The target is a DUF1127 domain-containing protein from Rhodobacterales.

Target sequence: MAYANATQTAEFGFTARFTAFKNSVAQRMARYRVYRETLVELESLTDRDLNDLGLSRAGIKAVALEAAYGN

Starting antibody Fv, numbered sequentially along each chain: VH: EVQLVESGGGLVQPGGSLRLSCAASGFTLSEYYIHWVRQAPGKGLEWVGWILTLISNANYADSVKGRFTISADTSKNTAYLQMNSLRAEDTAVYYCARLQGPIVSITPSEISIAYWGQGTLVTVSS VL: DIQMTQSPSSLSASVGDRVTITCRASQDRRDYLAWYQQKPGKAPKLLIYSASSLQSGVPSRFSGSGSGTDFTLTISSLQPEDFATYYCQQLAGARWTFGQGTKVEIK

All structures and effects on binding described here are computed, not measured.

## Candidate 1

Heavy T53P and V104T together raise computed binding, making this the baseline. Heavy position 53, in CDR-H2, has no stable contact before or after. In CDR-H3, threonine rests on target T38 as valine did, adding a hydroxyl at similar size. Heavy W50 and I111 gain packing against target L53, and heavy I103 against target L42. The loops may sit better, but neither swap can be credited alone.

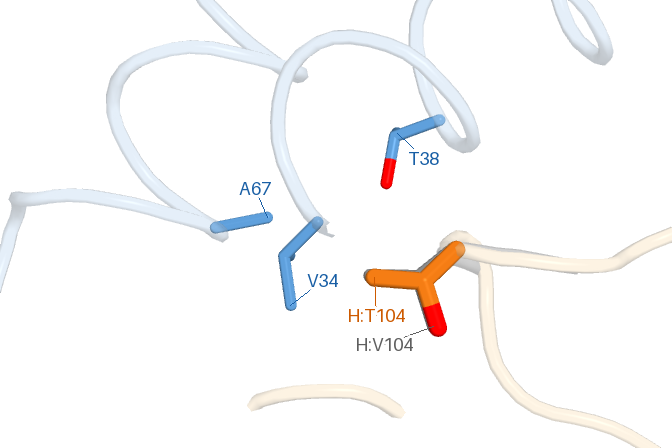
Heavy V104T near target V34, T38 and A67, with the old side chain gray, the new one orange and target residues blue. Each close-up shows one of several predicted models, with close polar atoms joined by dashes; some don't hold up in repeat predictions, and the text doesn't count them.

## Candidate 2

Heavy I103L with light L91V gives a predicted loss. Heavy I103 lies against target L42 and V63, which leucine only grazes, while light V91 keeps the contact with target D52. Heavy W50 and I106 also lose their packing on target L53. Side-chain shape may matter here as much as hydrophobicity. The baseline stays.

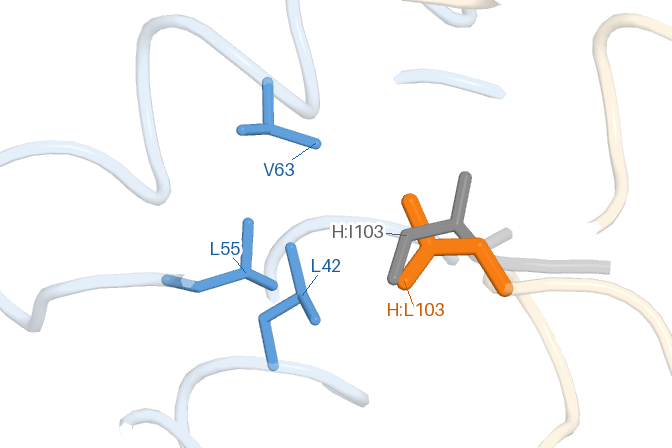
Heavy I103L beside target L42, L55 and V63.

## Candidate 3

Heavy I55M and light G93D are superior by the score, and both enter the baseline. Where isoleucine meets only target V63, the longer, flexible methionine spans A62, V63 and E66. Light D93, in CDR-L3, keeps the backbone hydrogen bond to target D52 and adds a hydrogen bond to target N51, despite placing its negative charge near D52. Either new contact could contribute.

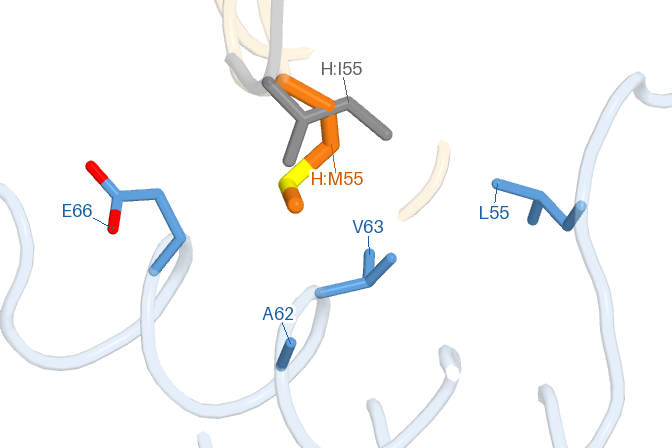
Heavy I55M with target L55, A62, V63 and E66.

## Candidate 4

With heavy I106Y and light A94H, computed binding goes down. The tyrosine extends packing from target L53 to L45, and light H94 forms a backbone hydrogen bond with target D52, which alanine barely reaches. These added contacts do not explain the loss, and both swaps are dropped.

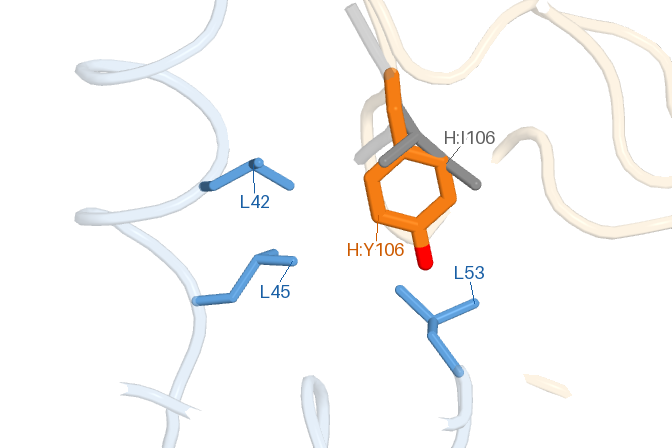
Heavy I106Y near target L42, L45 and L53.

## Candidate 5

Heavy I111Y leaves the score essentially unchanged. Tyrosine sits against target L53 just as isoleucine does, so this CDR-H3 position appears to accept either an aliphatic or an aromatic side chain. A new salt bridge between light R30 and target D49 brings no net benefit, and the baseline keeps isoleucine.

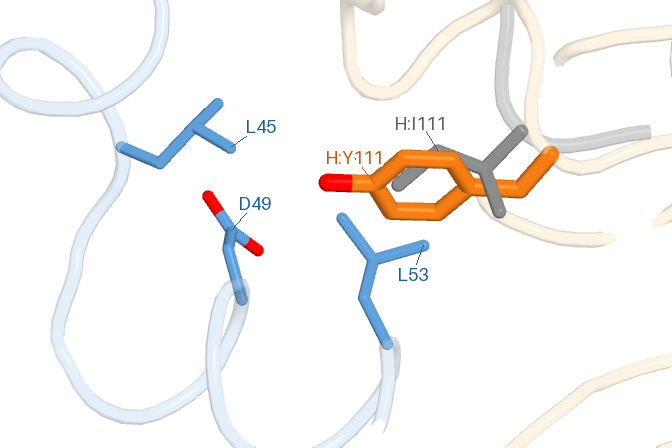
Heavy I111Y with target L45, D49 and L53.

## Candidate 6

Heavy M55I and light R29I produce a large predicted loss, and the binding pose changes. Heavy position 55 trades target A62, V63 and E66 for L65. In CDR-L1, light position 29 loses its salt bridge to target D52 and its packing on target R48. Since earlier designs hold the original pose with heavy I55, the missing arginine is the likelier cause, though it is not tested alone. Neither swap is kept.

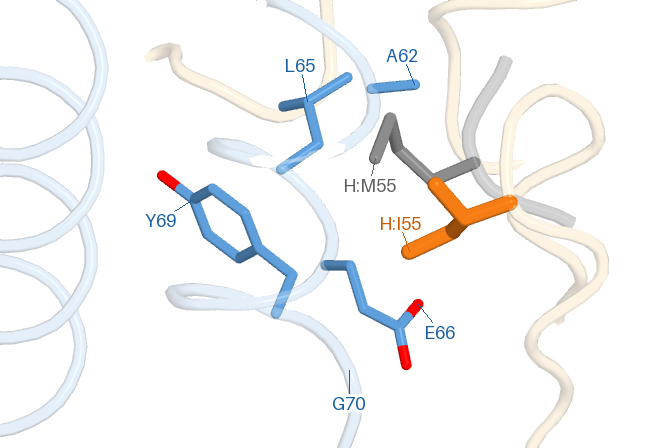
Heavy M55I near target A62, L65 and E66, with the old binder laid onto the new pose.

## Candidate 7

Light D28F with D93L is inferior by the score. Light position 28 only brushes target R48 in either form. Light L93 retains the backbone bond to target D52 but cannot hydrogen-bond to N51 through its side chain, and heavy N57 loses its bond to target G54. Removing the like charge beside D52 does not rescue the pair, suggesting that this polar patch may suit a polar partner. The baseline stands.

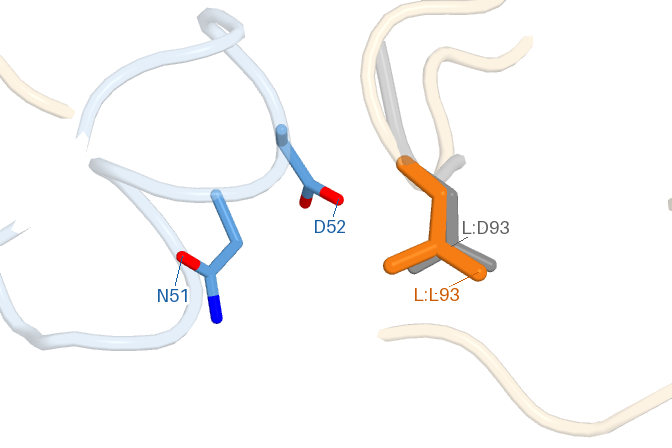
Light D93L beside target N51 and D52.

## Candidate 8

A predicted loss follows heavy L54T and N57I, both in CDR-H2. The shorter threonine keeps target E66 but no longer reaches A67. Isoleucine cannot reproduce asparagine's hydrogen bond to the backbone of target G54, and heavy T104 also slips off target T38. Lost packing or lost bonding could be responsible, and the pair is set aside.

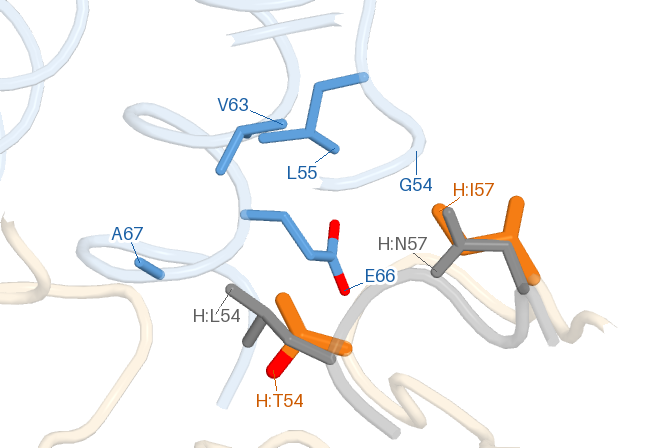
Heavy L54T and N57I with target G54, L55, E66 and A67.

## Candidate 9

Heavy N57T alone makes little difference to computed binding. The hydrogen bond to target G54 disappears, and threonine finds no lasting contact in its place. That bond therefore seems dispensable, which points to heavy L54T, or to isoleucine itself at heavy position 57, in the previous loss. The baseline retains asparagine.

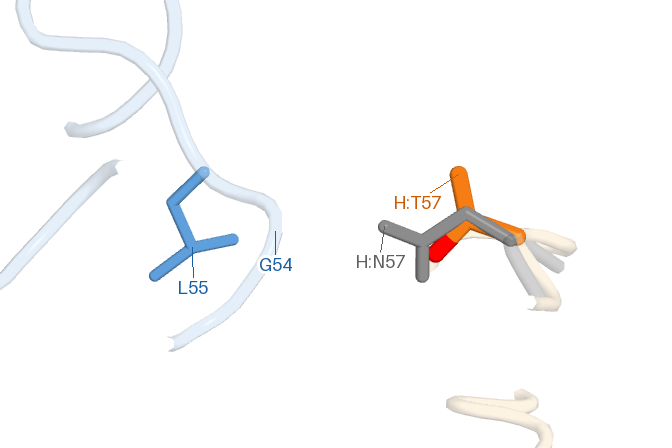
Heavy N57T near target G54 and L55.

## Candidate 10

Computed binding falls sharply with heavy W50F and T104I. Tryptophan covers target L53 and G54, whereas the smaller phenylalanine hardly meets them. Heavy I104 still contacts target T38, but neighboring heavy I103 loses target V63. The loop at L53 may need the broad indole ring, although added bulk at heavy position 104 could also hurt. Both swaps are discarded.

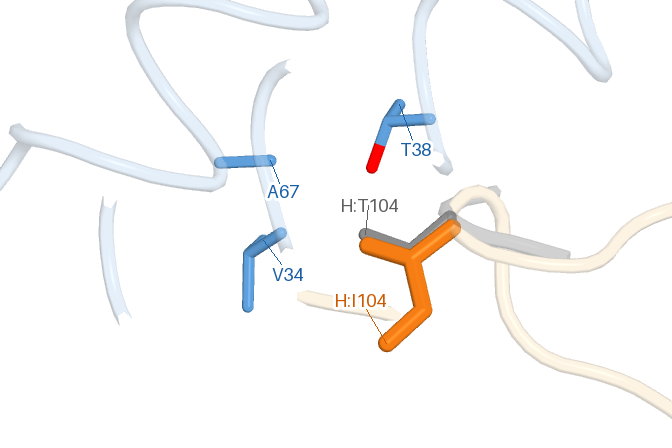
Heavy T104I with target V34, T38 and A67.

## Candidate 11

Heavy I103Y and light A94Q are far inferior by the score. Tyrosine keeps target V63 but loses L42. Glutamine gains packing on target D52 and G54 and a backbone bond with D52, yet heavy L54, heavy M55 and light D93 lose target A67, A62 and N51, respectively. The larger side chains may push their neighbors out of place. The baseline is unchanged.

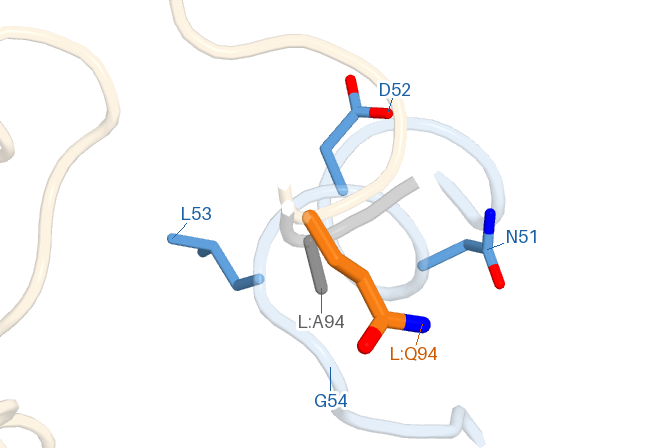
Light A94Q beside target N51, D52, L53 and G54.

## Candidate 12

Heavy T104A on its own gives a predicted loss. Side-chain packing on target T38 gives way to a backbone hydrogen bond, and heavy I103 loses target V63. Alanine is probably too small to fill the site and support the adjacent contact, so threonine stays.

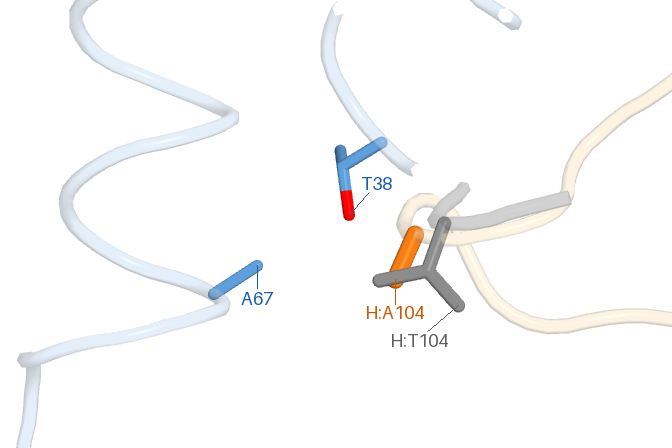
Heavy T104A near target T38 and A67.

## Candidate 13

Heavy S112V brings a predicted gain and becomes the baseline. Neither serine nor valine makes a persistent target contact, and the only change in contacts is loss of the bond from heavy N57 to target G54. The interface does not explain the gain. A beta-branched residue might steady CDR-H3, but this is conjecture.

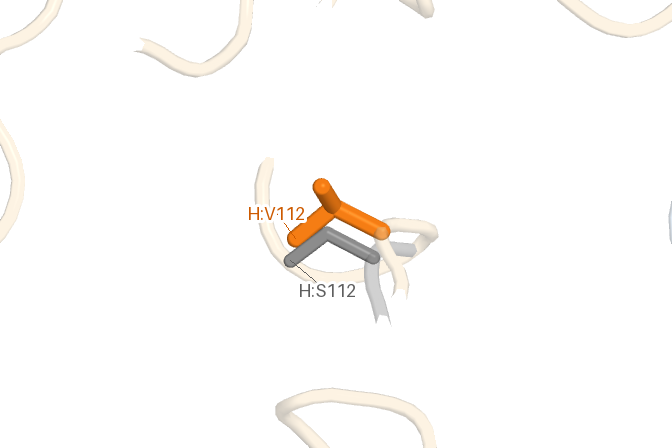
Heavy S112V, with no target residue close enough to be drawn.

## Candidate 14

Heavy I103T with T104I sends computed binding far down. The smaller, polar T103 scarcely reaches target L42 and V63, while heavy I104 maintains contact with target T38. Weakened hydrophobic packing is a plausible cause, but I104 also appears in another large loss, so the effects cannot be separated. Neither swap is carried forward.

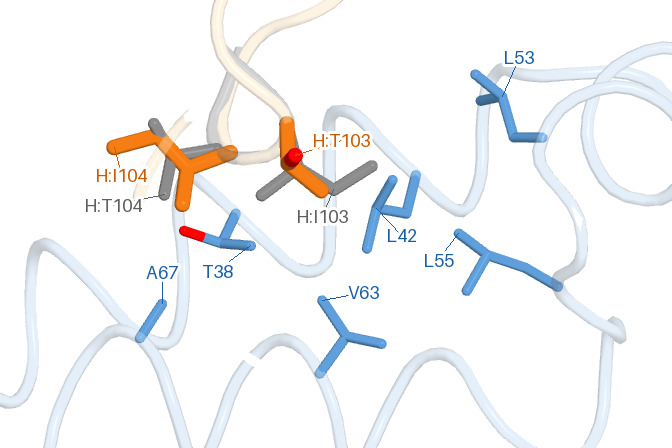
Heavy I103T and T104I with target T38, L42, V63 and A67.

## Candidate 15

Heavy L54P causes a large predicted loss. Like threonine earlier, proline keeps target E66 and loses A67. Heavy Y33 and W50 also lose packing on target L53, and heavy I103 on target L42, and restored hydrogen bonds to target G54 and D52 do not compensate. Proline's constrained backbone may distort CDR-H2 and disturb the wider fit. Leucine remains.

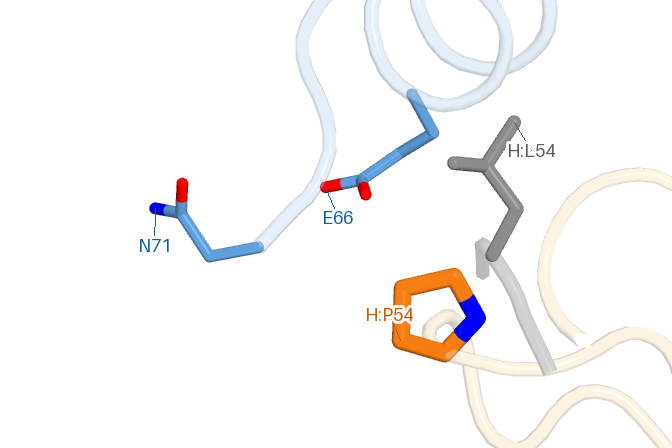
Heavy L54P near target E66 and N71, with the old binder laid onto the new pose.

## The final design

Candidate 13 is the best overall, carrying heavy T53P, I55M, V104T and S112V with light G93D. It is far superior to the start by the score, and its interface is predicted with confidence.

Final sequence: VH: EVQLVESGGGLVQPGGSLRLSCAASGFTLSEYYIHWVRQAPGKGLEWVGWILPLMSNANYADSVKGRFTISADTSKNTAYLQMNSLRAEDTAVYYCARLQGPITSITPSEIVIAYWGQGTLVTVSS VL: DIQMTQSPSSLSASVGDRVTITCRASQDRRDYLAWYQQKPGKAPKLLIYSASSLQSGVPSRFSGSGSGTDFTLTISSLQPEDFATYYCQQLADARWTFGQGTKVEIK

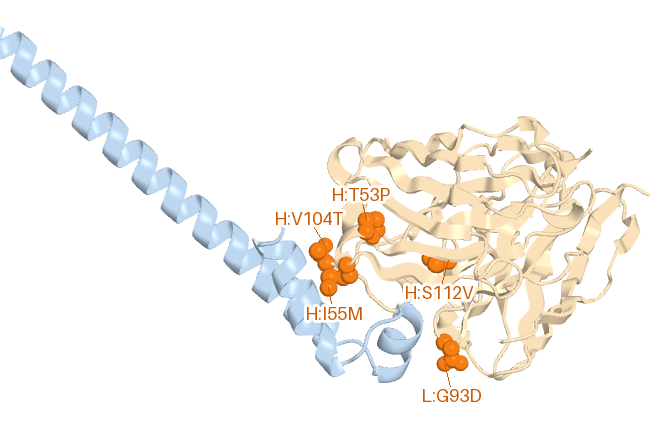
The final complex, with the target pale blue, the binder pale orange and side chains that differ from the start as orange spheres.

## What this target wants

The predictions favor closely fitted hydrophobic packing by the heavy chain. Heavy Y33, W50, I106 and I111 surround target L53, with Y33 also bonding to its backbone, and heavy P108 covers target L45. Heavy position 103 appears to need isoleucine's shape to bridge target L42 and V63. Long nonpolar side chains, heavy L54 and M55, suit the target helix from A62 to A67, while a modestly sized threonine at heavy position 104 suits target T38.

The light chain serves the polar patch. The favored arrangement has light R29 forming a salt bridge with target D52, light Y32 and D93 hydrogen-bonding to target D49 and N51, and light L91 and a small A94 against D52.

The predictions argue against proline at heavy position 54 and alanine at 104. Less certainly, because these swaps come in pairs, they disfavor shrinking heavy W50, replacing heavy I103 or light R29, and enlarging heavy I106, heavy T104 or light A94. Heavy positions 57 and 111 tolerate some change, and valine is favored at heavy 112 even without a contact. An added contact is no guarantee of a predicted gain, especially when it costs the packing around it.